Designing an antibody against bacterial PurS

A lysine sits in a loop of PurS, a subunit of the purine-making enzyme phosphoribosylformylglycinamidine synthase, and in the starting antibody two aspartates pair with its positive charge. All structures and binding effects here are model predictions, which experiments might not bear out.

Target sequence: MKVKVFVKLKEGVLDPQGQTILGSIGRMGYDFATEVRVGKFFEIEVKDKSCEKELEKISADLLSNPIIEEYSIEFVD

Starting antibody: VH: QVQLVQSGAEVKKPGASVKVSCKASGYTFTSTDMHWVRQAPGQGLEWIGKIDPHFDITHFNQKFEDRATLTVDRSTSTVYMELSSLRSEDTAVYYCAKSDIWNRMYWGQGTTVTVSS VL: DIQMTQSPSSLSASVGDRVTITCRTSGNIGNTLAWYQQKPGKAPKLLIYNAASLADAVPSRFSGSGSGTDYTLTISSLQPEDFATYYCQHRGYLSSTFGGGTKVEIK

Co-folded model of the target and the binder:
């Protein structure tokens, strides 16, 4: 069983990496992009769904910085 | 699916306090912030504040800083908004609201608070 | 807290018209701006986030533009279902502010 944990910056948090990428797209001569926000995700193989509470703790304490980030946990298949 | 279910309508006298609940379901409660917004009859939207339900960190509109309190009960996935020293101008529909990391918005059904003498 | 000045406060328009609503902020908000549509008795519906990003299931006739302190919502060809009140919102990390609203009415 696969779990995906997606992590993104909270609203209003500055994203310098996203801004740098947006600028680079423009320097390549392209004008289609208006915003870039960088995030991360983790694919975790688990035995079954009984680990939901532990995954919540890991997501908050290890995989993200809850001061500036939010997350979403999705069980796949 | 994400659902935000609020407590029922309240009638209060000036000077009293009101506590509105917002019960969340369909997502990991502590993964995203919860916001409170109000709308007085015939008026615009007004942001009250937000709470990070993981650390209980709060931020408020300066207007409400001295009167509003946001708390959570993680065991019931519920956020509470308390507004003290009520005035007639506080008569409004109060909403809890959140977005997710995919920028989808979810709103509670609203709670009407009426402040009258 | 950021102050939000939304204009006009109301407008009258016909189906098919191009409608433009503006939102000016008291300080640079770095595109942390959203637009909402609200119909009577309903919660607001998100149209635009991050100044120009179209929210899910929102028709392409809606667009957002602007930067810094000046932002615009455009409806390229007004439809009967677009008669509503529109709000801008600054979505800051420490605080948030809504604009005063723009009521779009049928002419």
């Amino acid at each position: 069983m696969k779990v995906k944990v997606f992590v993104k910056l909270k609203e209003g948090v500055l994203d310098p990496q996203g801004q740098t990428i947006l600028g680079s797209i423009g320097r390549m001569g392209y004008d289609f992009a208006t915003e870039v926000r960088v995030g991360k995700f983790f694919e975790i193989e688990v035995k079954d769904k009984s680990c939901e509470k532990e995954l919540e703790k890991i997501s908050a304490d290890l995989l993200s910085n809850p001061i500036i980030e939010e997350y979403s946990i999705e069980f796949v298949d | 699916q994400v659902q935000l279910v609020q407590s029922g309508a309240e009638v209060k006298k000036p000077g009293a306090s009101v506590k509105v609940s917002c019960k969340a379901s369909g997502y990991t409660f502590t993964s995203t912030d919860m916001h409170w917004v109000r709308q007085a009859p015939g008026q615009g939207l007004e942001w009250i504040g937000k709470i990070d339900p993981h650390f209980d960190i709060t931020h408020f509109n300066q207007k409400f800083e001295d009167r509003a309190t946001l708390t959570v009960d993680r065991s019931t996935s519920t956020v509470y908004m308390e507004l003290s020293s009520l005035r007639s101008e506080d008569t409004a529909v109060y909403y809890c609201a959140k977005s997710d990391i995919w920028n989808r918005m979810y709103w509670g059904q609203g709670t009407t608070v009426t402040v009258s003498s | 807290d950021i102050q939000m000045t939304q204009s006009p406060s109301s407008l009258s328009a016909s189906v098919g018209d191009r409608v433009t609503i503006t939102c000016r902020t008291s300080g640079n908000i770095g595109n942390t701006l959203a637009w909402y549509q609200q119909k009577p008795g309903k919660a607001p519906k998100l149209l635009i986030y991050n100044a120009a990003s179209l929210a899910d299931a929102v028709p392409s006739r809606f667009s957002g533009s602007g930067s810094g302190t000046d932002y615009t919502l455009t409806i390229s060809s007004l439809q009967p279902e677009d008669f509503a009140t529109y709000y801008c919102q600054h979505r800051g990390y420490l605080s948030s502010t809504f604009g005063g609203g723009t009521k779009v009415e049928i002419k």

Numbering runs sequentially along each chain. Antibody residues are marked heavy-chain or light-chain, and unmarked residues belong to the target. Each design adds one mutation to the baseline, the best design so far, which changes only where stated.

Heavy-chain Thr32, in CDR-H1, rests against Glu70. Can the Thr32→Arg design out-bind the baseline? No, it is predicted to fall far short. No reliable pose emerges. Arginine could in principle pair with the glutamate, but it is probably too long for this spot.

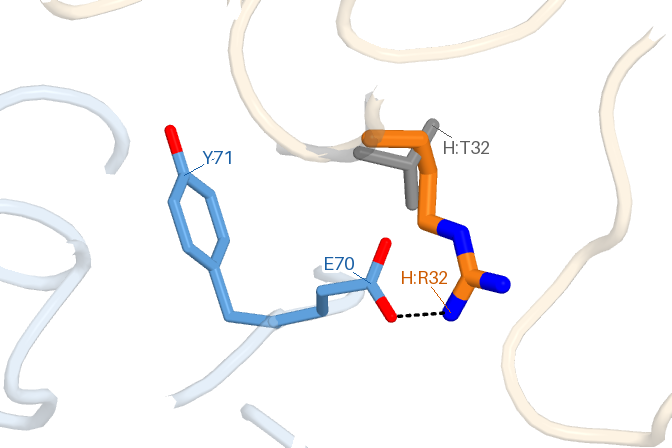
Heavy-chain Thr32→Arg near Glu70 and Tyr71, with the old side chain gray, the new one orange and target residues blue. The close-ups each come from a single predicted structure, whose polar contacts are dashed; a bond that most other predictions lack is treated as absent in the text.

Next door, heavy-chain Ser31 lies against Tyr71 and hydrogen-bonds to its backbone. Does Ser31→Trp weaken the interaction? Yes, the modelled interaction weakens greatly. The antibody finds no dependable placement. Backbone pairing requires a close approach, which a bulky indole likely prevents.

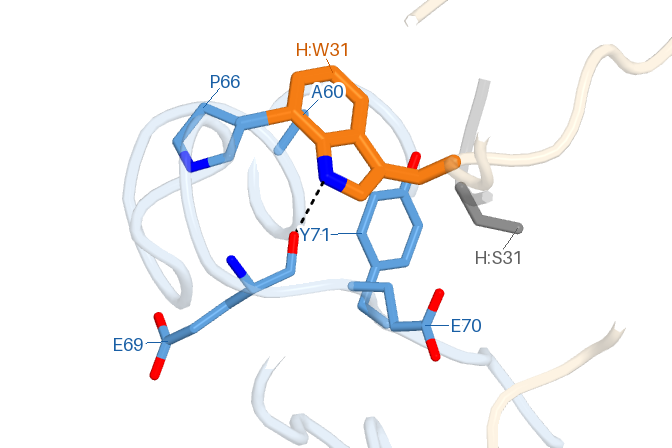
Heavy-chain Ser31→Trp with Ala60, Pro66, Glu69, Glu70 and Tyr71.

Heavy-chain His54, in CDR-H2, packs against Ala60 and Pro66. Is His54→Tyr bad news for binding? No, it is predicted to be neither good nor bad. Tyrosine keeps that packing and adds a hydrogen bond to Asp61, so either single ring seems to serve.

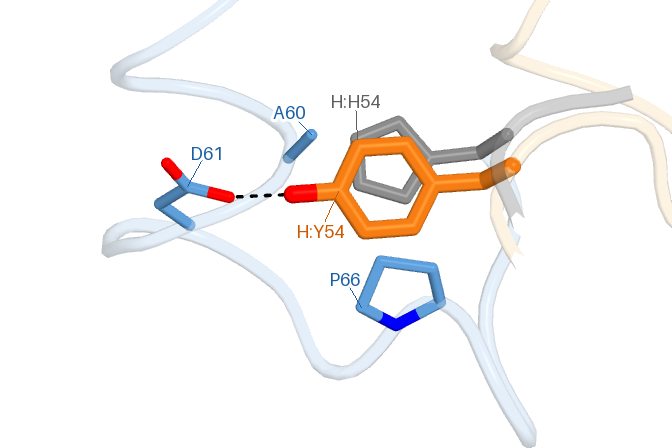
Heavy-chain His54→Tyr with Ala60, Asp61 and Pro66.

Light-chain Tyr93, in CDR-L3, covers Lys10, Gly12 and Val13 and hydrogen-bonds to the backbone of Ile67. Can Tyr93→His bind better than the baseline? No, its computed binding is weaker. Histidine keeps the same partners, and heavy-chain His54 gains a hydrogen bond to Asp61, so the contacts do not explain the decline. Perhaps the smaller ring covers the loop less well.

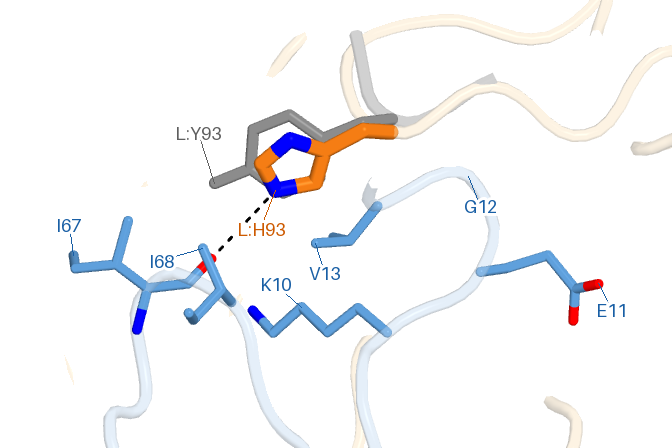
Light-chain Tyr93→His with Lys10, Glu11, Gly12, Val13, Ile67 and Ile68.

Heavy-chain Ile101, in CDR-H3, lies across Phe6, Lys8, Glu70, Tyr71 and Ser72, with its backbone hydrogen-bonded to Lys8. Does Ile101→Val loosen the interaction? No, the predicted interaction is essentially unaffected. The shorter valine loses Phe6 but keeps the rest, which apparently suffices. Heavy-chain Asp33 loses both its backbone hydrogen bond to Glu70 and its unfavorable closeness to that like charge.

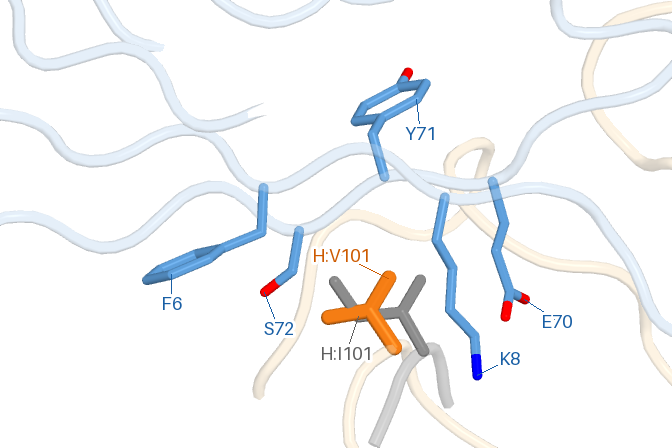
Heavy-chain Ile101→Val with Phe6, Lys8, Glu70, Tyr71 and Ser72.

Heavy-chain Phe55, in CDR-H2, leans on Pro66 and Ile67. Might Phe55→Asn be bad news for binding? No, the prediction is good news, and this design becomes the baseline. Asparagine only grazes those residues, while heavy-chain His54 gains a hydrogen bond to Asp61 and heavy-chain Trp102 reaches Lys8. Removing the ring may let the neighboring loops settle better.

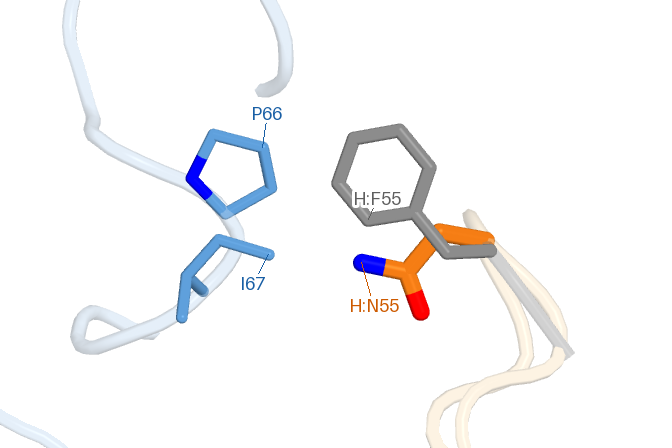
Heavy-chain Phe55→Asn with Pro66 and Ile67.

In this baseline, light-chain Tyr93 rests on Gly12 and Val13 and still bonds to Ile67. Can Tyr93→Arg out-bind it? No, predicted binding falls a long way. Arginine keeps the packing but loses the hydrogen bond, and heavy-chain Asp33 and Trp102 lose contacts too. Since histidine also does worse, this loop seems to prefer tyrosine's broad, neutral ring.

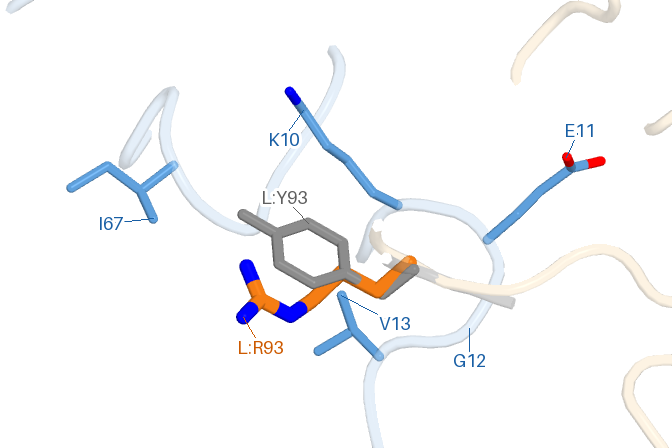
Light-chain Tyr93→Arg with Lys10, Glu11, Gly12, Val13 and Ile67.

Heavy-chain Ser31 still pairs with the backbone of Tyr71. Does Ser31→His weaken the interaction? Yes, sharply, in the model. Histidine touches Tyr71 without the hydrogen bonds, and several neighbors lose their packing, although heavy-chain Thr28 gains a hydrogen bond to Glu56. As with tryptophan, a ring probably holds the two backbones apart.

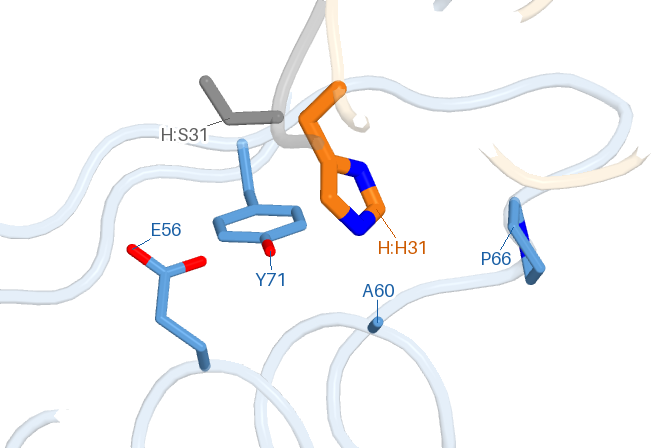
Heavy-chain Ser31→His with Glu56, Ala60, Pro66 and Tyr71.

Heavy-chain Thr32 packs against Glu70. Is Thr32→Val bad news for binding? No, the expected effect is neutral. Valine, nearly the same shape, keeps that contact, though heavy-chain Asp33 loses its hydrogen bond to Glu70 and heavy-chain Trp102 leaves Lys8. Set beside the arginine result, this suggests that compactness matters more than the hydroxyl.

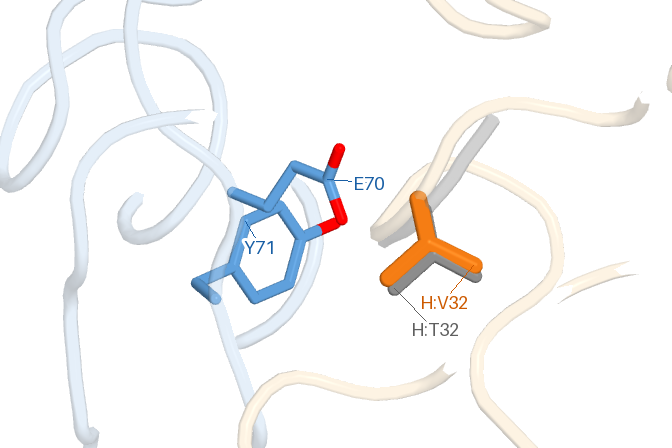
Heavy-chain Thr32→Val with Glu70 and Tyr71.

Light-chain Arg91, in CDR-L3, lies against Glu11 and forms a salt bridge with it. Can the Arg91→Leu design beat the baseline? No, it is predicted to bind far more weakly. The model yields no trustworthy pose. Leucine has neither arginine's reach nor its charge, so a likely anchor is gone.

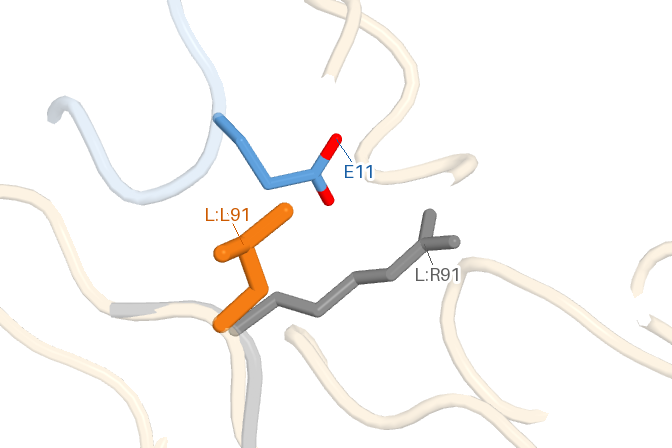
Light-chain Arg91→Leu beside Glu11, with the variant laid onto the earlier design's pose.

Heavy-chain Asp52, in CDR-H2, forms a salt bridge with Lys10. Does Asp52→His weaken the interaction? No, the computed interaction hardly changes. Histidine merely brushes Lys10, Pro66 and Glu69, and heavy-chain Asp33 stops packing against Lys10. The salt bridge at heavy-chain position 52 seems dispensable, perhaps because heavy-chain Asp33 still balances the lysine's charge.

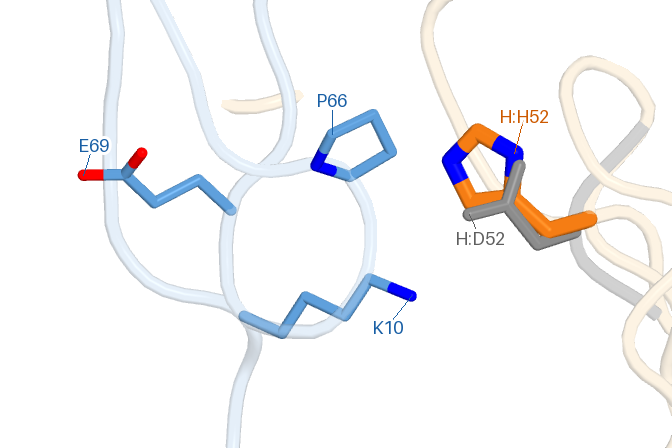
Heavy-chain Asp52→His with Lys10, Pro66 and Glu69.

Heavy-chain His54 now hydrogen-bonds to Asp61 as well as touching Ala60 and Pro66. Does His54→Trp spell trouble for binding? Yes, serious trouble, according to the prediction. Tryptophan makes no lasting contact with the target, and heavy-chain Asp33 and Trp102 lose packing. A space that accepts histidine or tyrosine is probably too tight for a fused double ring.

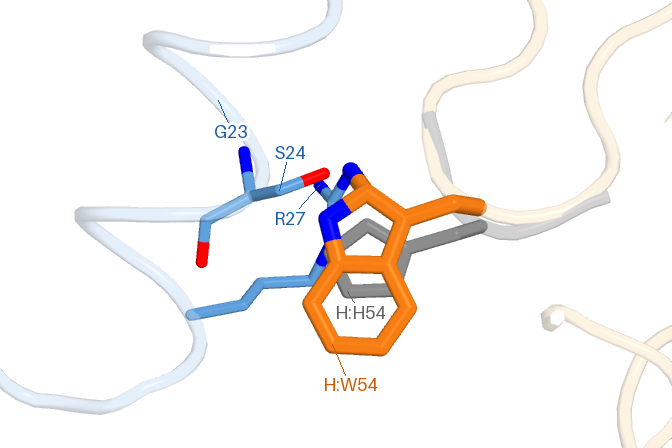
Heavy-chain His54→Trp with Gly23, Ser24 and Arg27, with the old antibody laid onto the new pose.

Heavy-chain Ile101 spans the strands from Phe6 and Lys8 to Glu70, Tyr71 and Ser72. Can Ile101→Leu out-bind the baseline? Yes, it is predicted to, and it becomes the new baseline. Leucine keeps those contacts and also reaches Val7, while heavy-chain Trp102 shifts from Lys8 to Ser72. Branching farther from the backbone than isoleucine or valine, leucine may fit this surface more closely.

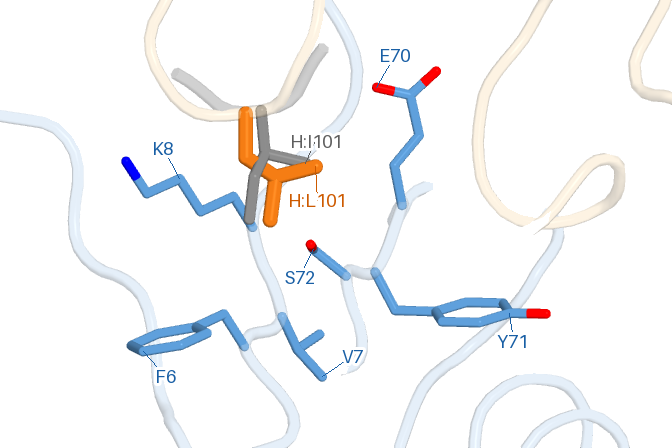
Heavy-chain Ile101→Leu with Phe6, Val7, Lys8, Glu70, Tyr71 and Ser72.

Heavy-chain Leu101 now covers that patch, including Phe6 and Val7. Does Leu101→Val weaken the interaction? Yes, the modelled interaction is weaker. Valine misses both residues and heavy-chain Asp33 loses its bond to Glu70, although heavy-chain Asn103 gains one to Lys8. This fits the earlier designs: valine ties with isoleucine, and leucine, probably through its shape, outdoes both.

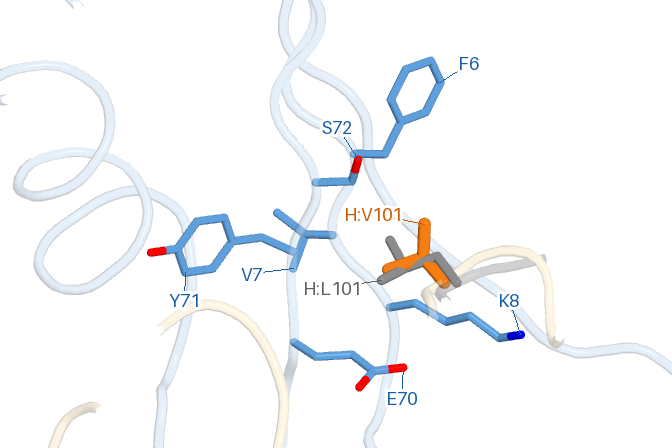
Heavy-chain Leu101→Val with Phe6, Val7, Lys8, Glu70, Tyr71 and Ser72.

Heavy-chain Asp52 retains its salt bridge with Lys10. Is Asp52→Tyr bad news for binding? No, it is good news for predicted binding, and the mutation joins the baseline. Tyrosine packs against Lys10 and Pro66. A broad ring on their hydrocarbon surfaces seems worth more than the charge pair, whereas the smaller histidine only skims them and ties.

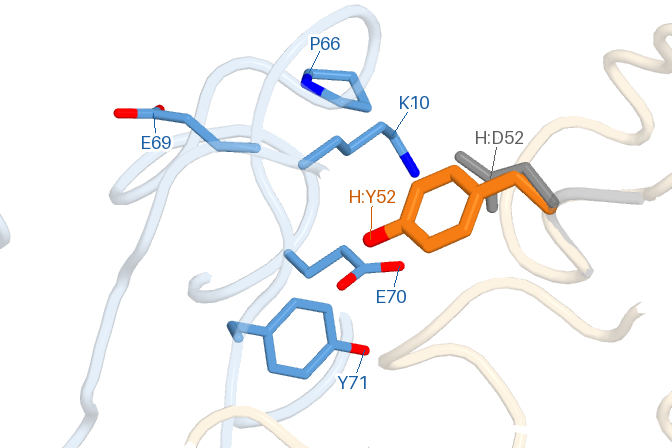
Heavy-chain Asp52→Tyr with Lys10, Pro66, Glu69, Glu70 and Tyr71.

Heavy-chain Asp33, in CDR-H1, pairs with Lys10 and bonds through its backbone to Glu70, whose negative charge lies close to its own. Can the Asp33→Asn design out-bind the baseline? No, the two are predicted to tie. Asparagine gives up the salt bridge but removes the repulsion and adds a hydrogen bond to Glu70, effects that plausibly cancel. Light-chain Tyr93 also loses touch with Lys10.

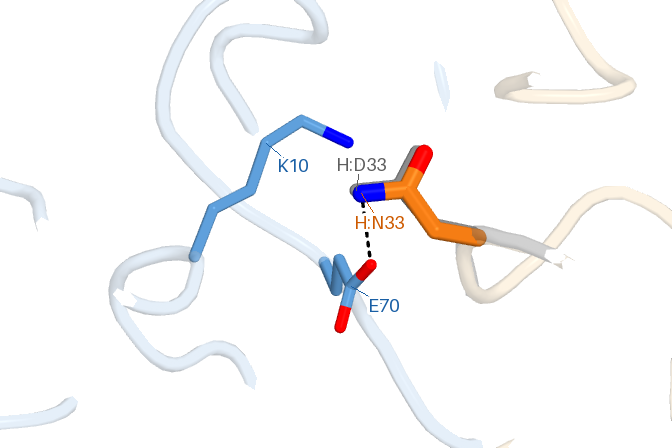
Heavy-chain Asp33→Asn with Lys10 and Glu70.

Light-chain Asn50, in CDR-L2, scarcely reaches Glu35. Does Asn50→Tyr weaken the interaction? No, computed binding stays about the same. Tyrosine packs against Glu35 and Arg37 and hydrogen-bonds to the latter, while light-chain Tyr93 loses Lys10. Extra contacts at the rim may simply be worth little.

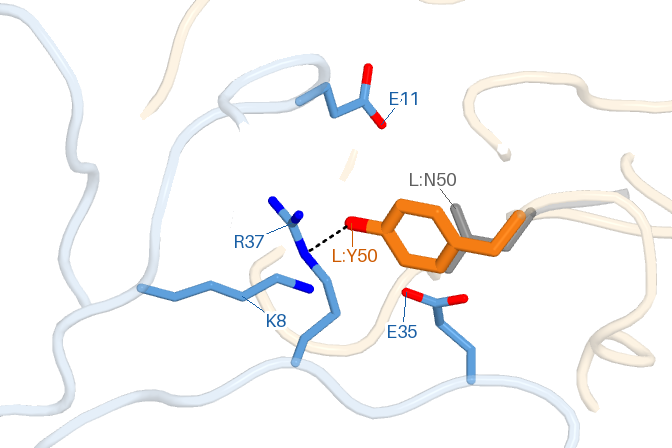
Light-chain Asn50→Tyr with Lys8, Glu11, Glu35 and Arg37.

The best design overall carries heavy-chain Asp52→Tyr, Phe55→Asn and Ile101→Leu. It is predicted to bind far better than the starting antibody, and its interface is modelled with confidence.

Final antibody: VH: QVQLVQSGAEVKKPGASVKVSCKASGYTFTSTDMHWVRQAPGQGLEWIGKIYPHNDITHFNQKFEDRATLTVDRSTSTVYMELSSLRSEDTAVYYCAKSDLWNRMYWGQGTTVTVSS VL: DIQMTQSPSSLSASVGDRVTITCRTSGNIGNTLAWYQQKPGKAPKLLIYNAASLADAVPSRFSGSGSGTDYTLTISSLQPEDFATYYCQHRGYLSSTFGGGTKVEIK

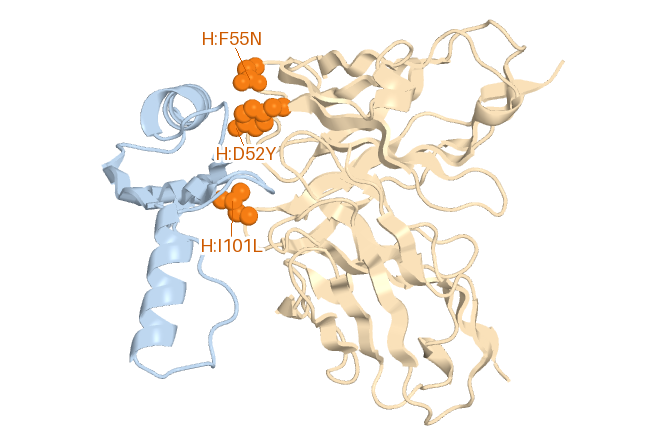
The final complex, with the target pale blue, the antibody pale orange and side chains that differ from the start as orange spheres.

The predictions favor a close approach to the strand bearing Glu70 and Tyr71, with serine at heavy-chain position 31 and a compact threonine or valine at 32. The surface around Phe6 and Lys8 favors leucine at heavy-chain 101. The loop from Lys10 to Val13 favors light-chain Arg91, paired with Glu11, and light-chain Tyr93 lying across it. Around Pro66, the preferred heavy-chain residues are tyrosine at 52, histidine or tyrosine at 54, and asparagine over phenylalanine at 55. Lys10 appears not to need an acidic partner, since even heavy-chain 33 accepts asparagine.

The predictions argue against bulk at heavy-chain 31 and 32, tryptophan at heavy-chain 54, and replacing light-chain Arg91 with leucine or light-chain Tyr93 with histidine or arginine. Added contacts alone do not ensure better predicted binding, and this target seems to reward side chains sized to keep the central loops seated.